Client: What surface of the target does the binder cover?

Consultant: A patch of helices and loops on a Streptomyces anti-sigma factor antagonist, with exposed hydrophobic side chains among charged ones. All structures and binding outcomes here are computed, not measured.

Client: The target sequence is: MLEDHAEFGLRAEVRQERLVVAFWGELDILADEVLAAPLTRLARENHRDLVLDLRAVSFLDCGGLTLLCRARDGAQQRQVGVVLVVDNPFFRKILRLAGLADTFEITGDLESALTAGAEGSPV

The starting nanobody, numbered sequentially along its chain, is: QVKLEESGGGSVQAGGSLRLSCAASGHISGIYTMGWFRQVPGKEREGVARIIVDDGFTWYADSVRDRFTISQDNAKNTVYLQMNSLKLEDTAIYYCTLDVYGSGGSPSGFRVWGQGTQVTVSS

Is changing the binder's Tyr101 to Trp an upgrade?

Consultant: No, a predicted downgrade. In CDR3, Tyr101 lies against the target's Asp61, Cys62, Leu65 and Ile94. With Trp, no reliable binding arrangement emerges; the larger ring may fit this spot poorly.

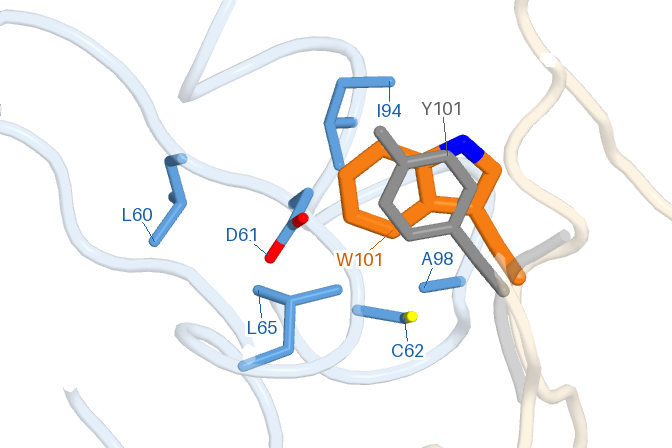
Tyr101 to Trp near target Asp61, Leu65 and Ile94, with the old side chain gray, the new orange and target residues blue. In every panel, a dashed line is a polar contact in that particular model; the text follows the consensus of the predictions, so the two can differ.

Client: Do Arg50 to Asn and Asp99 to Lys together do anything to binding?

Consultant: Yes, they sharply weaken predicted binding. Arg50 in CDR2 rests on the target's Phe59 and Phe90 and hydrogen-bonds to its Leu60 backbone. Asp99 in CDR3 sits near the target's like-charged Asp61. Lys could relieve that repulsion, while Asn probably lacks Arg's reach, but the variant has no dependable placement and their effects cannot be separated.

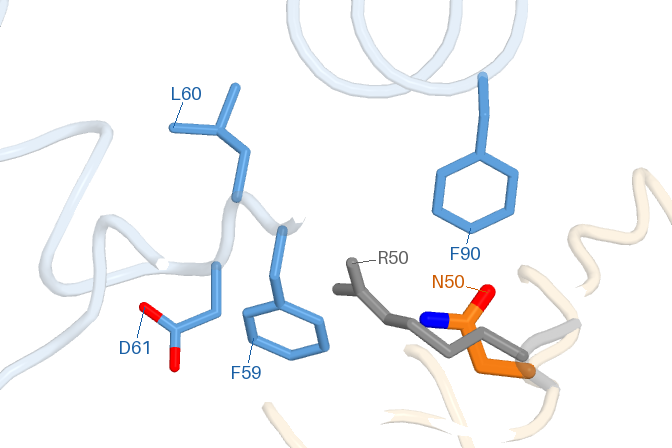
Arg50 to Asn on the parent's pose, near target Phe59, Leu60 and Phe90.

Client: If the parent acquires Thr58 to Gln, which way would binding move?

Consultant: Probably nowhere; the prediction stays about flat. Either side chain at this CDR2 position only grazes the target's Phe90, so little seems at stake. Thr stays.

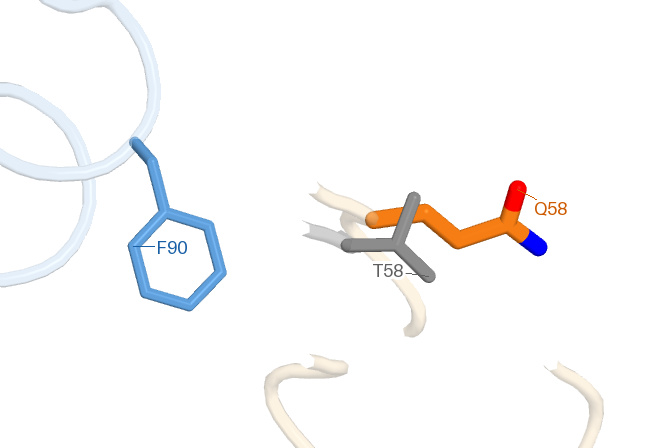
Thr58 to Gln near target Phe90.

Client: Is Tyr101 to Arg an upgrade?

Consultant: No, a large predicted downgrade, with no convincing complex. Although the target's Asp61 is nearby, its Leu65 and Ile94 presumably favor a ring over a charge.

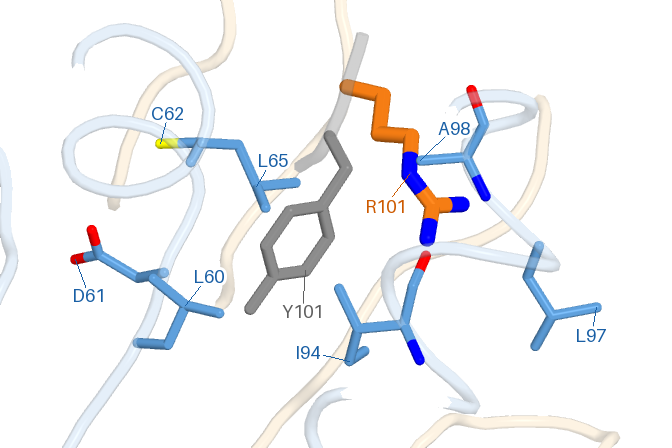
Tyr101 to Arg on the parent's pose, near target Asp61, Leu65 and Ile94.

Client: Do Ile31 to Phe and Val100 to Arg affect binding?

Consultant: Yes, they are predicted to weaken it greatly. Ile31 in CDR1 leans on the target's Leu97, and Val100 in CDR3 brushes its Cys62. Both replacements add bulk, and either might explain why the variant finds no settled position.

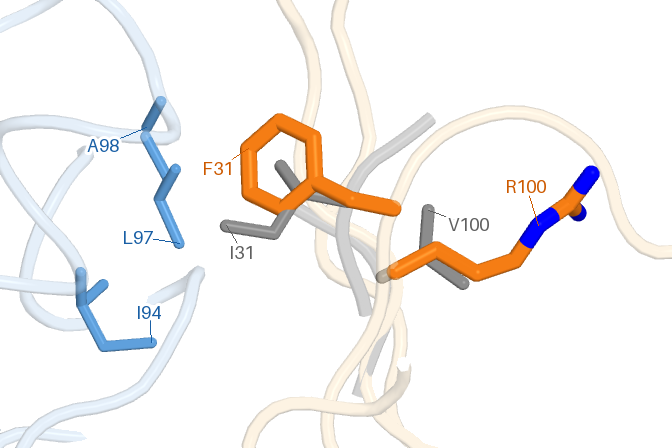
Ile31 to Phe and Val100 to Arg on the parent's pose, with target Ile94, Leu97 and Ala98.

Client: Suppose the parent takes Tyr101 to Asp. Where would binding go?

Consultant: Far downward, the prediction says, leaving the docking uncertain. Asp removes the ring and would bring negative charge toward the target's Asp61. Together, the three replacements suggest that both shape and neutrality matter here.

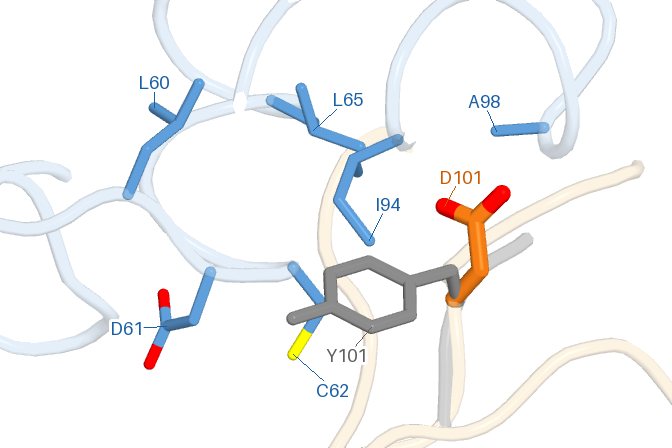
Tyr101 to Asp on the parent's pose, near target Asp61, Leu65 and Ile94.

Client: Is Ile31 to Gly with Asp99 to Val an upgrade?

Consultant: Yes, a predicted upgrade, and this variant becomes the parent. Val99 packs against the target's Asp61 where two negative charges used to meet, while Gly31 only skims its Leu97. The hydrogen bond to the target's Leu60 backbone passes from Arg50 to Tyr101, and binder Thr33 gains contact with target Phe90. Binder Ile52 and Asp55 lose contact with target Ile94 and Leu97, respectively. Relieved repulsion is a plausible cause, though neither substitution is isolated.

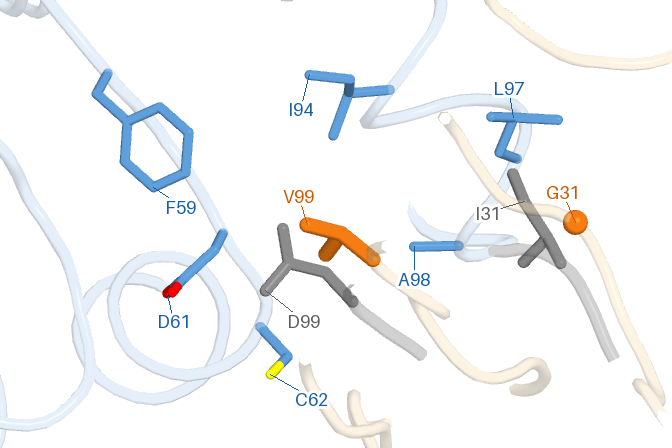
Asp99 to Val and Ile31 to Gly, with target Phe59, Asp61 and Leu97.

Client: Does Val99 to Gly do anything to binding?

Consultant: Yes, it severely weakens modelled binding, and no clear pose remains. Gly has no side chain to set against the target's Asp61. Removing the charge is apparently not enough: the position may need filling, or Gly may loosen the loop.

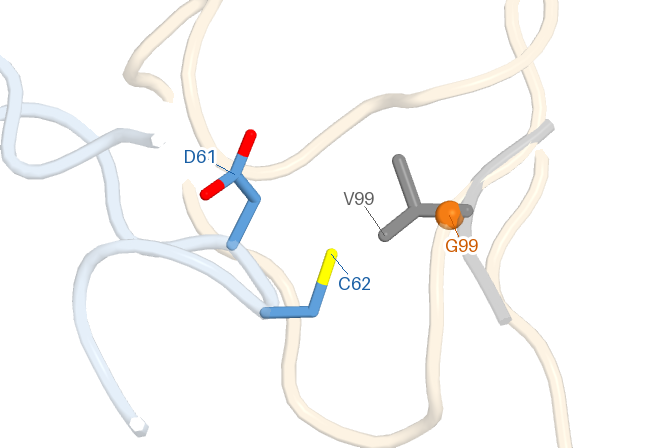
Val99 to Gly on the parent's pose, near target Asp61 and Cys62.

Client: If the parent acquires Ile51 to Asn and Asp55 to Gly, which way would binding move?

Consultant: Steeply downward, by prediction, with no trustworthy placement. In CDR2, Asp55 forms salt bridges with the target's Lys93 and Arg96, which Gly cannot make. Ile51 hardly reaches the target's Phe90 but may support the nanobody's fold, so either change could be responsible.

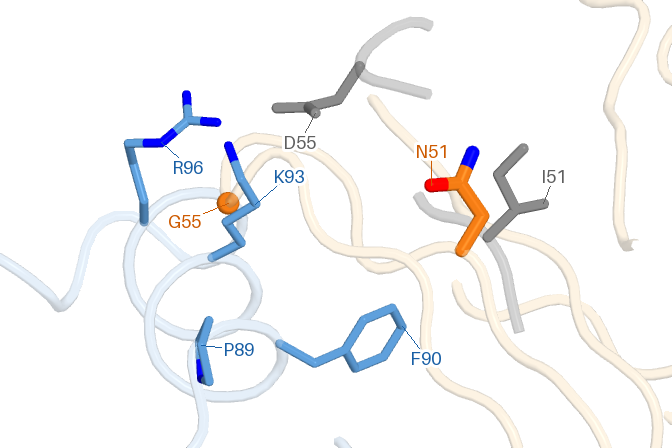
Asp55 to Gly and Ile51 to Asn on the parent's pose, with target Phe90, Lys93 and Arg96.

Client: Is Phe57 to Leu with Ser106 to Gly an upgrade?

Consultant: Yes, a computed upgrade, and both carry forward. Leu57 in CDR2 covers the target's Pro89, Phe90 and Lys93, as Phe did. In CDR3, Gly106 lightly meets target Ala98 and Leu100, whereas Ser had no lasting contact. Binder Trp59 gains target Ser58 and Phe91, while Thr33 loses target Phe90 and Ile52 loses target Leu97. Smaller residues may let the loops settle better, but the credit cannot be divided.

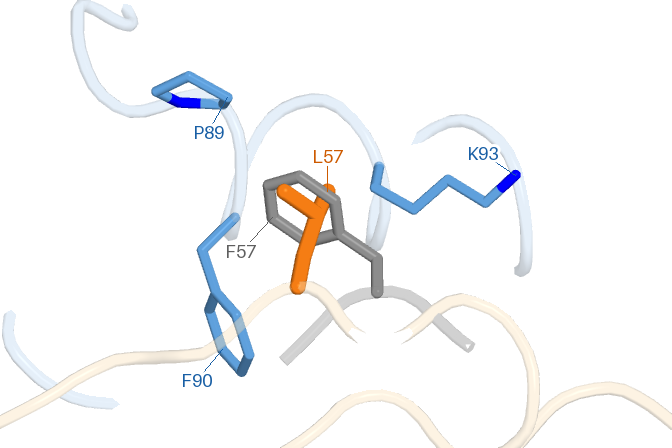
Phe57 to Leu near target Pro89, Phe90 and Lys93.

Client: Does Arg111 to Lys change binding at all?

Consultant: Yes, it strengthens predicted binding, giving a new parent. Arg111 in CDR3 forms salt bridges with the target's Asp28 and Asp61 and lies on its Phe59. Lys keeps only the Asp61 bridge, while the binder's framework Arg45 regains a bridge to Asp28. Giving each acid its own partner may suit this surface.

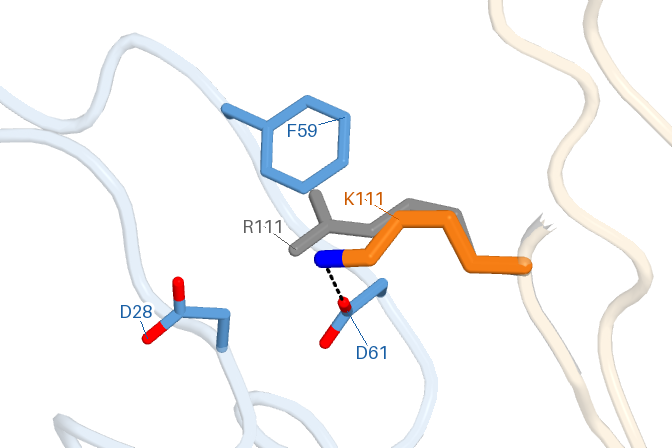
Arg111 to Lys near target Asp28, Phe59 and Asp61.

Client: With Ile52 to Trp and Phe110 to Leu, where would binding head?

Consultant: Downward, most likely, so the parent stays. Trp52 in CDR2 keeps Ile's contacts with target Phe90 and Lys93, adds Ile94 and Leu97, and hydrogen-bonds to the Phe90 backbone. Leu110 in CDR3 loses Phe's faint touch on target Cys62. Binder Thr33 gains target Phe90, and Asp54 bridges to target Lys93. However, binder Asp55, Leu57 and Val99 stop packing on target Lys93, Phe90 and Asp61, respectively. Those losses may outweigh the gains, though which substitution causes them is unclear.

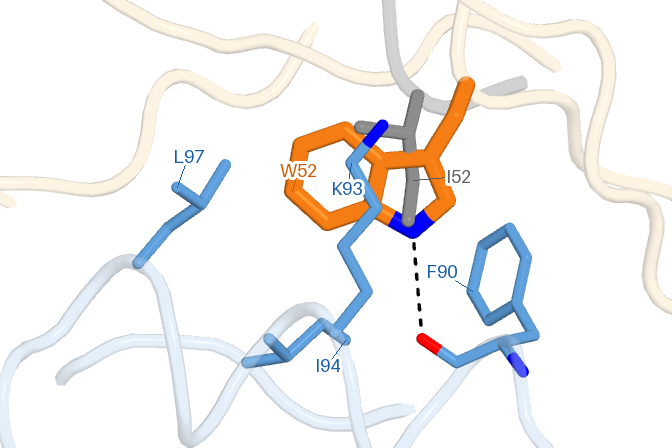
Ile52 to Trp near target Phe90, Lys93, Ile94 and Leu97.

Client: Is Asp55 to Tyr an upgrade?

Consultant: No, a major predicted downgrade, without a credible docked structure. Asp55 both nestles against the target's Lys93 and pairs with its charge. Tyr is bulkier and neutral, and as the only change it suggests that a small acid matters here.

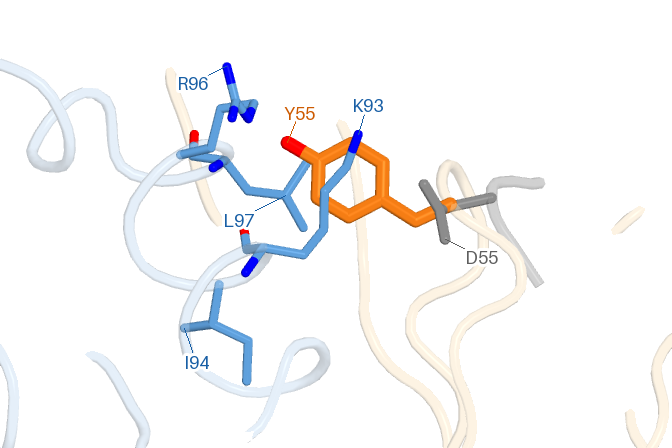
Asp55 to Tyr on the parent's pose, near target Lys93 and Arg96.

Client: Do Leu57 to Phe and Gly105 to Ile do anything to binding?

Consultant: Yes, predicted binding falls sharply and the pose becomes uncertain. Leu57 covers target Pro89, Phe90 and Lys93, as Phe does in earlier parents. That casts suspicion on position 105 in CDR3, where Gly's backbone hydrogen-bonds to target Thr66 and a branched side chain could distort the loop. This remains an inference.

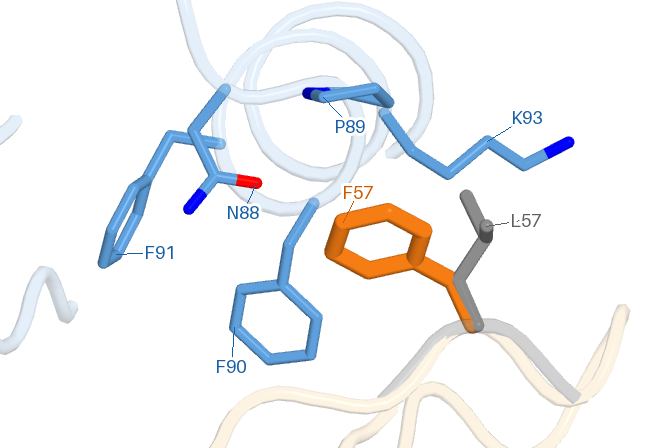
Leu57 to Phe on the parent's pose, near target Pro89, Phe90 and Lys93.

Client: If the parent acquires Asp55 to Asn and Gly109 to Met, which way would binding move?

Consultant: A long way down, as modelled, with no well-defined complex. Asn keeps Asp's size but lacks the charge that pairs with target Lys93. Gly109 in CDR3 just skirts target Cys62, and Met could crowd the loop, so the lost charge cannot take all the blame.

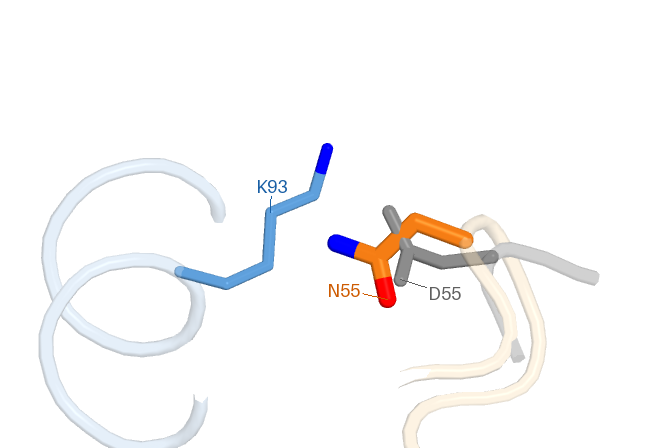
Asp55 to Asn on the parent's pose, near target Lys93.

Client: Which design comes out best?

Consultant: The one carrying Ile31 to Gly, Phe57 to Leu, Asp99 to Val, Ser106 to Gly and Arg111 to Lys. It is predicted to bind far better than the start, with a confidently modelled interface.

Its sequence is: QVKLEESGGGSVQAGGSLRLSCAASGHISGGYTMGWFRQVPGKEREGVARIIVDDGLTWYADSVRDRFTISQDNAKNTVYLQMNSLKLEDTAIYYCTLVVYGSGGGPSGFKVWGQGTQVTVSS

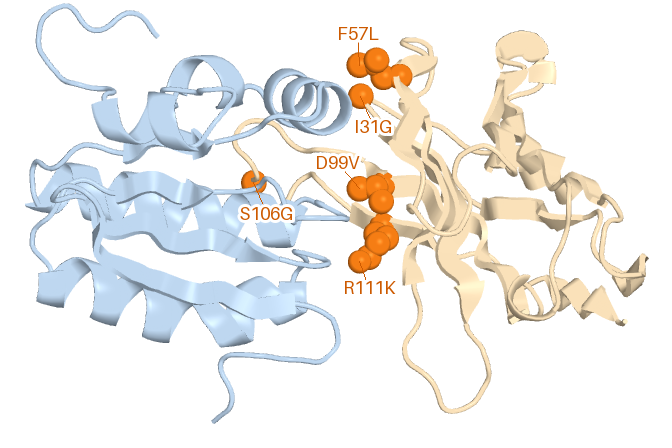
The whole final complex, target pale blue and binder pale orange, with side chains that differ from the start as orange spheres.

Client: What does this target want from a binder?

Consultant: The predictions favor Tyr101 against the target's Leu65, Ile94, Leu97 and Ala98, hydrogen-bonded to its Leu60 backbone. They favor surrounding the target's Phe90 with the binder's Arg50, hydrophobic Ile52 and Leu57, and aromatic Trp59. Framework Phe37 helps cover the target's Phe59, while the backbones of binder Gly104 and Gly105 hydrogen-bond to target Ala98 and Thr66.

Charges are best matched: binder Asp55 with target Lys93, Lys111 with target Asp61, and Arg45 with target Glu26 and Asp28. Beside Asp61, binder position 99 does best with compact, nonpolar Val.

The predictions argue against charge or extra bulk at 101, Gly at 99, and giving up the acid at 55. More tentatively, since those changes come in pairs, avoid charge at 99, a large ring at 52 and bulky replacements for the CDR3 glycines.